Substitutions in a nanobody directed at a CarD-like protein

Target, a CarD-like/TRCF RNAP-interacting domain-containing protein from Eubacteriales: MYQAGEFIVYGTNSVCRVESIGKPPFETEEDKLYYTLVPVTGTETIYIPTDSPVFTRPVISREKAEELINSIPDIEEDHFVCHSVRMANEHYQAALQSHDCEELVQLIKTVYAKSRRHGRRVSQVDQRYRKRAEELLNSELSVALGIPLKEVPAYINQRIGKLEKKTAKKTAE

Starting nanobody (VHH): QLQLVESGGGLVQAGGSMRLSCAASRNTGDYSVGWHRQAPGKQRELVAKIYRGITDYADSVKGRFTISRDNTKNTVYLQMNSLKVEDTAVYYCAAKNLPTGAYFWGQGTQVTVSS

Predicted structure:
Amino acid sequence: MYQAGEFIVYGTNSVCRVESIGKPPFETEEDKLYYTLVPVTGTETIYIPTDSPVFTRPVISREKAEELINSIPDIEEDHFVCHSVRMANEHYQAALQSHDCEELVQLIKTVYAKSRRHGRRVSQVDQRYRKRAEELLNSELSVALGIPLKEVPAYINQRIGKLEKKTAKKTAE
Amino acid sequence: QLQLVESGGGLVQAGGSMRLSCAASRNTGDYSVGWHRQAPGKQRELVAKIYRGITDYADSVKGRFTISRDNTKNTVYLQMNSLKVEDTAVYYCAAKNLPTGAYFWGQGTQVTVSS
């Protein structure tokens, strides 16, 4: 059971802070305790029963966030072959529903690699899922690292740039 | 994630009519969408709800209020006729995801009925 002040991943929708646990400020059909969730992005408030069947987990630790970032160059793109919009939706949804940061990184890298391969244009479906994955990943890393959301992409690029520069220097020797 | 934006509130004389709109950021077919209201010092109360064409109303508004849904615009409407001073409240759009039990709320719109 989460406590007020904790940050969680809620389904495939958002990274949220648990604002409170208790009786909601409105009449409900069930006599249940609710989490009041406030997404780290947007303005809405979400009330879920504490026994909701939707997946939740705590936001990853700072240590795990740093490990993930360091591993980004080593995460391989997915060579998924798409024949239809339906197949693309099913594939990307499976990645989101894994609730795993590495799967989100793989999705993002796969879409960017698709845009460079054979001069093909990315589809609206590809762009939509990439944007959703980036929002979720950046929101979680923002919380885990304790930095503003808009600074997360620069932080990642700086860390990856330092790793690549260090590796290139060793190889040239 | 589901975002709800209410509009259409304001000042109206008793006996008058007003229509509220609740625009959703995505399709709400799996949601029970409804209007709640909160007068000063009172708990929010359900006014009307709609799920797949099935409607339900609070006794205090039956025959005066009509809820409807336009799925092509992802919008739910509340038509309020024969307004009374006791209808004065902040009106909130809420959507309950029936499979998960989650509630999503808008920020509300003020309706003031003057005598």

The site centred on a target strand running from Thr45 to Pro49. Around it lay loops carrying Phe26, Thr28, Glu30, Lys32, Glu44, Pro53 and Val54, and neighbouring strands carrying Tyr10, Ser14 and Tyr34. Residues are numbered sequentially along each chain, with no antibody numbering scheme. All structures and binding outcomes here were predicted by computation, and none was measured.

In the starting model, the binder's CDR3 ran along the central strand, with a hydrogen bond joining the backbones of binder Tyr103 and target Tyr47. Binder Phe104 rested on target Ile46, and framework Trp105 on target Phe26 and Tyr47. The binder's Gln1 hydrogen-bonded to target Ser14, Glu44 and the backbone of Thr41. This design was the first reference, meaning the best design so far, from which each variant was made and against which it was judged.

A102F/Y103T weakened the modelled interaction and was not kept. In the reference, binder Ala102 had sat in light contact with target Tyr10 and the stretch from Ile46 to Pro49, while binder Tyr103 lay against target Phe26, Thr28, Tyr34 and Tyr47. The variant could not be placed reliably on the target. Phenylalanine may have crowded the strand, or threonine may have left the aromatic patch uncovered, but the two effects could not be separated.

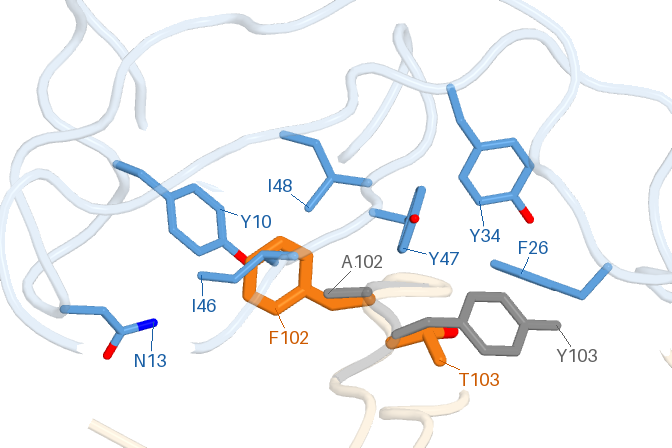
A102F/Y103T overlaid on the reference pose near target Tyr10, Phe26, Tyr34 and Tyr47, with old side chains in gray, new ones in orange and target residues in blue. Here and below, any dashes link polar atoms that lie close in one sampled model; a bond that most other predictions lack is treated as absent in the text.

Y103W was expected to enhance affinity greatly, and it became the reference. The tryptophan kept the backbone hydrogen bond to target Tyr47 and the packing against Phe26 and Tyr47. Contacts with target Thr28 and Tyr34 dropped out of this model, as did those from binder Arg44 to target Phe26 and from binder Thr100 to target Ser52. The contacts alone therefore did not explain the gain. Plausibly the broader indole covered the two aromatic rings better than a phenol could.

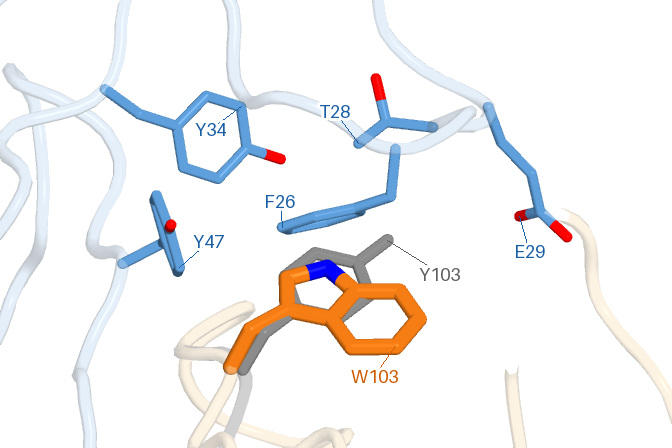
Y103W beside target Phe26, Thr28, Glu29, Tyr34 and Tyr47.

With W103L, the modelled interaction became far weaker, so tryptophan stayed. Where the indole had met target Phe26 and Tyr47, leucine gave no dependable binding pose. Leucine is hydrophobic but smaller and branched, which suggested that this patch needed a wide, flat surface as well as nonpolar character.

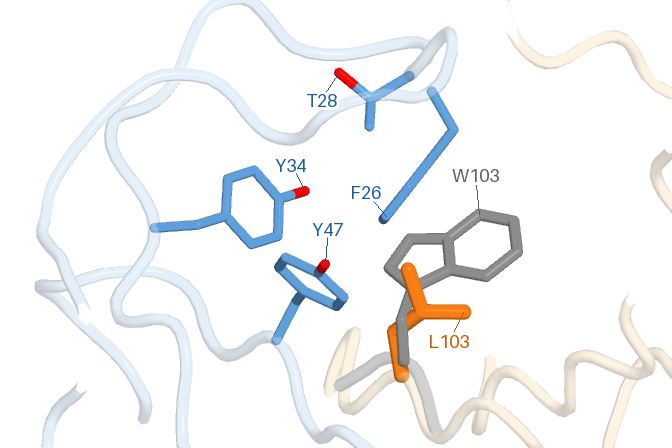
W103L superimposed on the reference pose, with target Phe26, Thr28, Tyr34 and Tyr47.

R26S/T100V strengthened the modelled interaction, and both substitutions were carried forward. Binder position 26, in CDR1, made no lasting target contact as either residue. In CDR3, Thr100 had touched target Val54, whereas Val100 reached both Pro53 and Val54. Binder Gln1 also picked up a hydrogen bond to the backbone of target Thr41. Valine replaces threonine's hydroxyl with a methyl group, which suits these nonpolar neighbours and was a likely source of the gain, although it was not tested alone.

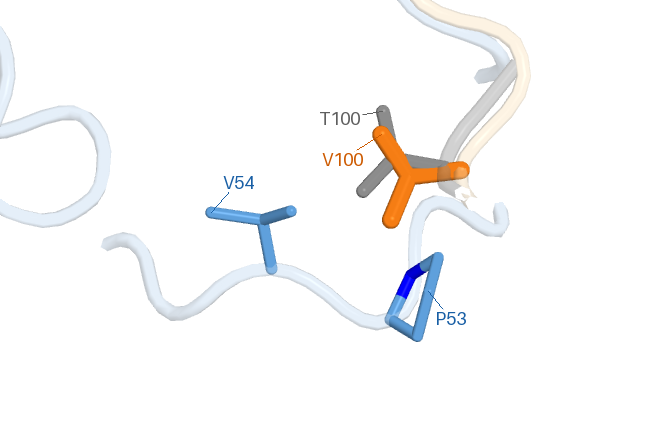
T100V next to target Pro53 and Val54.

A large drop in predicted affinity followed K96R/V100I/A102Y, and the reference stood. Binder Lys96 had only grazed target Glu30, Val100 had rested on target Pro53 and Val54, and Ala102 had brushed target Tyr10, Tyr47 and Ile48. The variant had no trustworthy pose. All three side chains grew, and the jump from alanine to tyrosine beside the strand seemed the hardest to accommodate, but the other two could not be cleared.

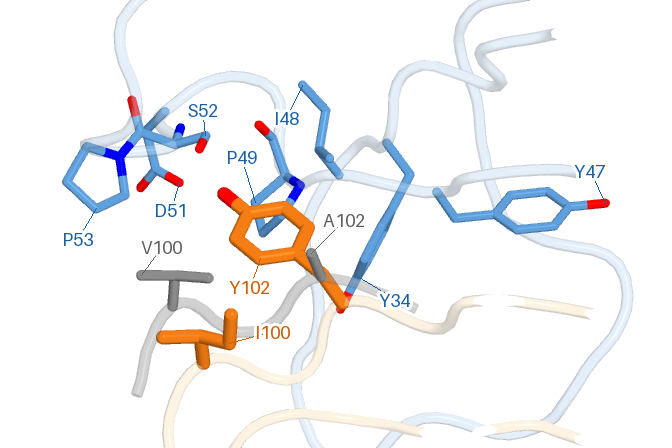
V100I and A102Y placed on the reference pose near target Tyr47, Ile48, Pro49 and Pro53.

P99L/V100T/W103Y made the modelled interaction much weaker and was set aside. Leu99 came just within reach of target Pro53, where binder Pro99 had made no stable contact. Thr100 recovered its backbone hydrogen bond to target Ser52 and stayed on Val54, but left Pro53. Tyr103 lay against target Phe26, Thr28 and Tyr34 and kept the backbone bond to Tyr47, while losing its packing on that residue. Elsewhere, binder Ala102 settled against target Ile48, and binder Gln1 lost its contact with target Pro39 and its hydrogen bonds to Thr41 and Glu44. The result agreed with the earlier preference for valine and tryptophan, though each substitution's share was unknown.

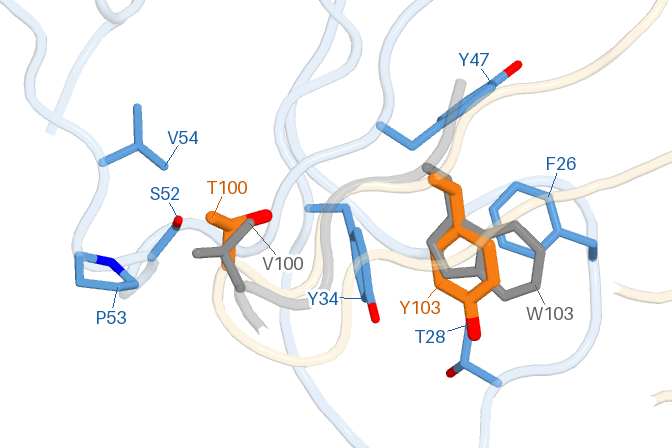
V100T and W103Y with target Phe26, Tyr34, Tyr47, Ser52, Pro53 and Val54.

On its own, F104H was expected to reduce affinity sharply, and phenylalanine was retained. Its ring had leaned on target Ile46, and with histidine the complex was no longer predicted with confidence. Imidazole is smaller and more polar than a phenyl ring, so it was probably a poor partner for an aliphatic side chain that offers no hydrogen bonds.

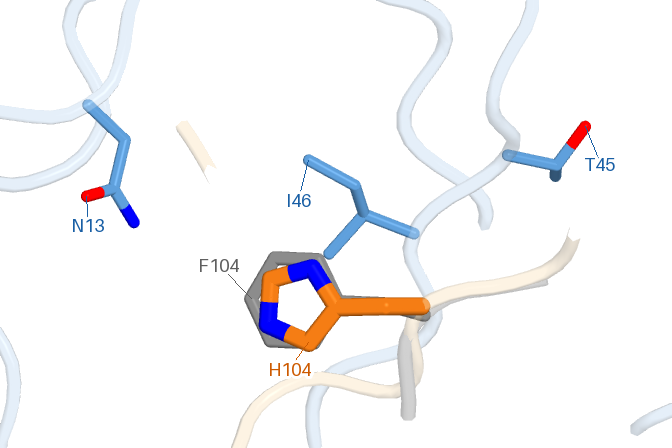
F104H overlaid on the reference pose beside target Asn13, Thr45 and Ile46.

R52K left predicted affinity about the same and was not adopted. Neither side chain at this CDR2 position engaged the target consistently. Binder Gln1 gained a backbone hydrogen bond to target Asn13 while losing its packing on Pro39 and Glu44 and its bond to Thr41. The neutral result fitted a charge-preserving swap away from the interface, and suggested that Gln1 could trade contacts at little cost.

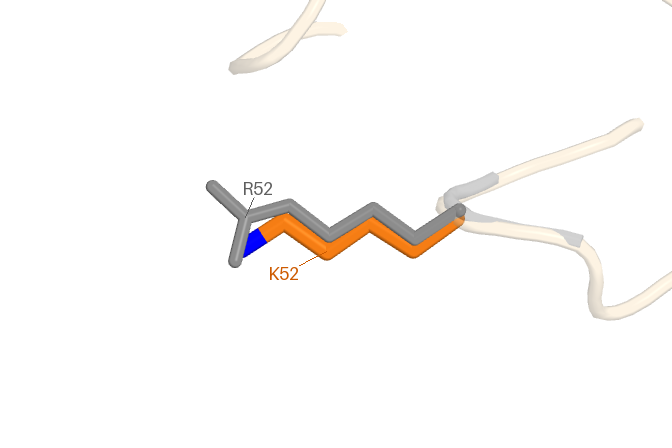
R52K, with no target residue near enough to be drawn.

The modelled interaction was far weaker with A102E/W103M, which was discarded. No convincing pose replaced the one in which binder Ala102 skimmed target Tyr10, Tyr47 and Ile48 and binder Trp103 covered target Phe26 and Tyr47. Glutamate would bring a charge into a largely nonpolar spot, and methionine, like leucine, lacks an aromatic face. Either could have accounted for the loss.

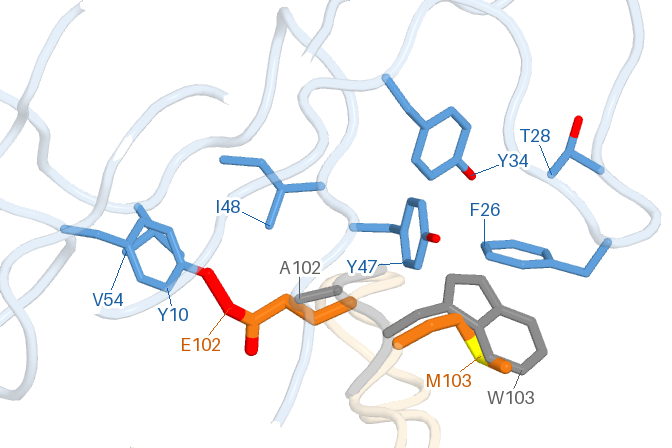
A102E/W103M among target Tyr10, Phe26, Tyr34, Tyr47 and Ile48.

S26R/N97D/G101Y was expected to enhance affinity, and all three substitutions entered the reference. Binder positions 26 and 97 had no persistent target contact before or after. Gly101 had made only glancing contact with target Tyr34, Tyr47 and Pro49, while Tyr101 packed against Glu30, Lys32 and Pro49. A tyrosine ring can lie against proline and the aliphatic stems of charged side chains while its hydroxyl stays in water. That added surface was the likeliest explanation, although G101Y was not isolated. The gain came despite binder Gln1 losing its hydrogen bond to target Ser14 and its contact with Pro39.

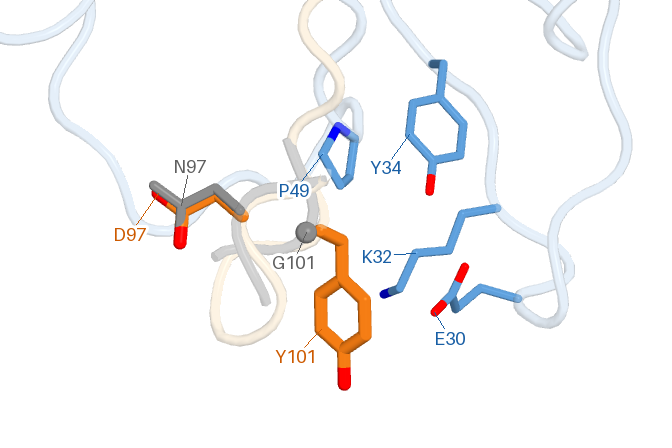
N97D and G101Y with target Glu30, Lys32, Tyr34 and Pro49.

V100S/F104M gave a weaker modelled interaction and went no further. Ser100 still met target Pro53 but lost valine's contact with Val54. Met104 lay on target Ile46 as phenylalanine had, and binder Gln1 lost its bond to the backbone of target Thr41. A smaller, polar residue at 100 and a flexible chain at 104 may each have loosened the hydrophobic fit.

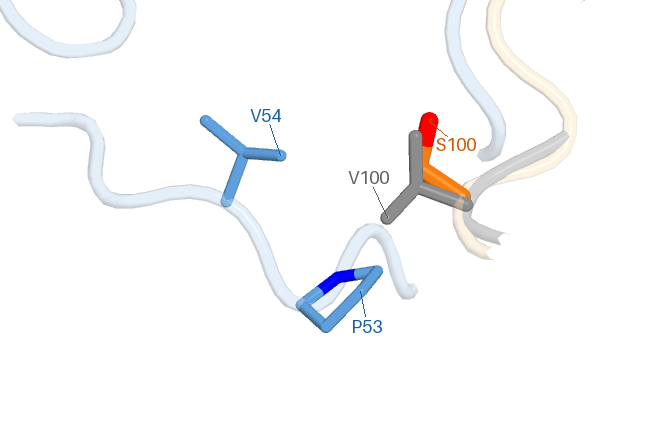
V100S beside target Pro53 and Val54.

Predicted affinity fell steeply with K96R/A102P, leaving the reference unchanged. In that reference, binder Lys96 formed a salt bridge with target Glu30, and binder Ala102 lightly touched target Tyr10, Tyr47 and Ile48. The variant's placement was too uncertain to assign contacts. Arginine keeps the charge but changes its geometry, while proline constrains the backbone right beside the residue that pairs with target Tyr47. Proline seemed the likelier cause, but K96R had now appeared in two much weaker variants and remained suspect.

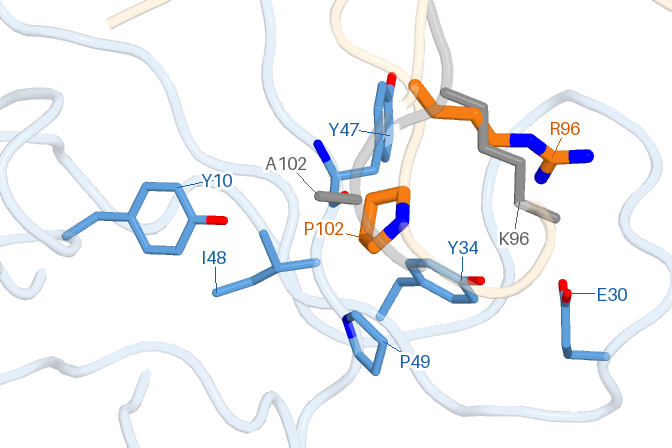
K96R/A102P superimposed on the reference pose near target Tyr10, Glu30, Tyr47 and Ile48.

K96E/F104L was expected to reduce affinity and was not retained. Glu96 lost the salt bridge to target Glu30, as would be expected of two like charges, and binder Tyr101 came away from target Lys32. Leu104 stayed on target Ile46 and also reached Glu44. The charge reversal offered a ready explanation, though loss of the phenyl ring may have contributed. Like methionine and unlike histidine, leucine at 104 still allowed a defined pose, pointing to hydrophobicity as the main need there.

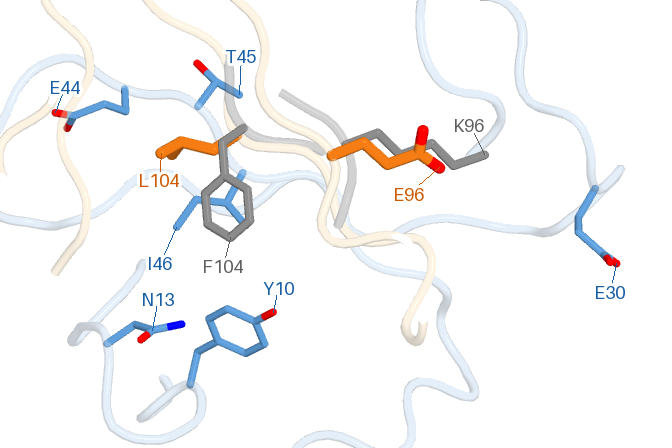
K96E/F104L with target Glu30, Glu44, Thr45 and Ile46.

Y101F/A102K/W103P greatly weakened the modelled interaction and was rejected. In the reference, binder Tyr101 lay on target Glu30, Lys32 and Pro49, and binder Trp103 by now spanned target Phe26, Thr28, Tyr34 and Tyr47. The variant yielded no reliable complex. Proline at 103 removes both the indole and the amide hydrogen available for backbone pairing, which could have been enough. The long, charged lysine at 102 and the missing hydroxyl at 101 could not be judged separately.

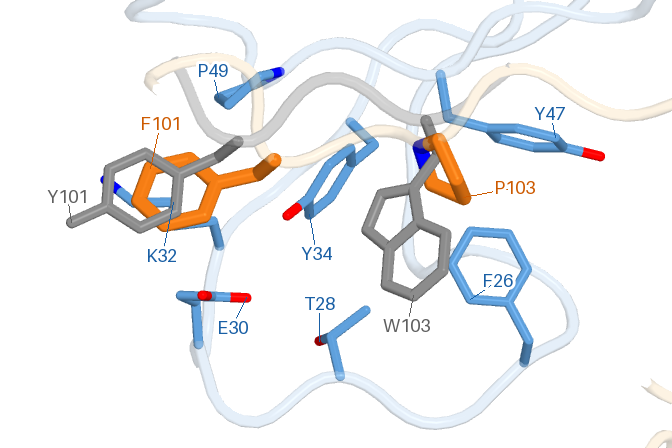
Y101F and W103P placed on the reference pose with target Phe26, Glu30, Lys32, Tyr47 and Pro49.

For V100Y/Y101P/A102S, the expected reduction in affinity was large, and the reference was kept. The contacts of binder Val100 with target Pro53 and Val54, and of binder Tyr101 with target Glu30, Lys32 and Pro49, had no counterpart because the pose was unresolved. Tyrosine may have been too bulky at 100, proline may have distorted the loop as well as removing an aromatic ring, and serine added polarity beside target Ile48.

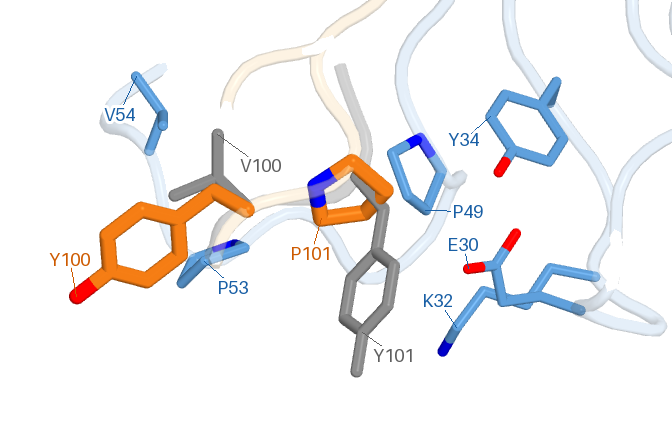
V100Y and Y101P overlaid on the reference pose near target Glu30, Lys32, Pro49, Pro53 and Val54.

The best design overall was the reference formed by S26R/N97D/G101Y. With Arg26 restored, it differed from the start by N97D/T100V/G101Y/Y103W, and its modelled interaction was far stronger, with a confidently predicted interface.

Its sequence: QLQLVESGGGLVQAGGSMRLSCAASRNTGDYSVGWHRQAPGKQRELVAKIYRGITDYADSVKGRFTISRDNTKNTVYLQMNSLKVEDTAVYYCAAKDLPVYAWFWGQGTQVTVSS

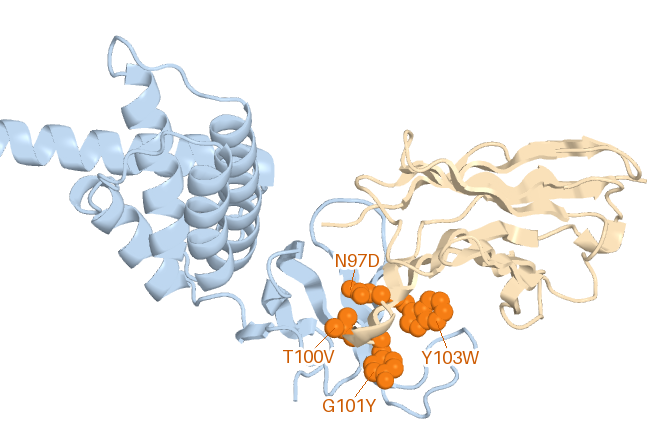
The whole final complex, with the target in pale blue, the binder in pale orange and the side chains that differ from the start as orange spheres.

Taken together, the predictions favored a binder that paired its backbone with the target's central strand, through Trp103 to target Tyr47 and Trp105 to target Thr45, and covered the nonpolar surface around it. Single substitutions gave the clearest preferences: tryptophan over tyrosine or leucine at binder position 103, facing target Phe26 and Tyr47, and phenylalanine over histidine at 104, facing target Ile46. Combined substitutions pointed less firmly to valine at 100 for target Pro53 and Val54, tyrosine at 101 for target Glu30, Lys32 and Pro49, and lysine at 96 opposite target Glu30. The binder's framework Gln1, Gln3 and Gln107 added contacts around the target loop from Thr41 to Glu44, but, like Trp105, were never varied.

The predictions argued against smaller or nonaromatic residues at binder position 103, polar ones at 100 and 104, a negative charge at 96, and proline from 101 to 103. They also favored keeping alanine at 102, since every variant that replaced it lost a dependable pose, although each carried other substitutions too.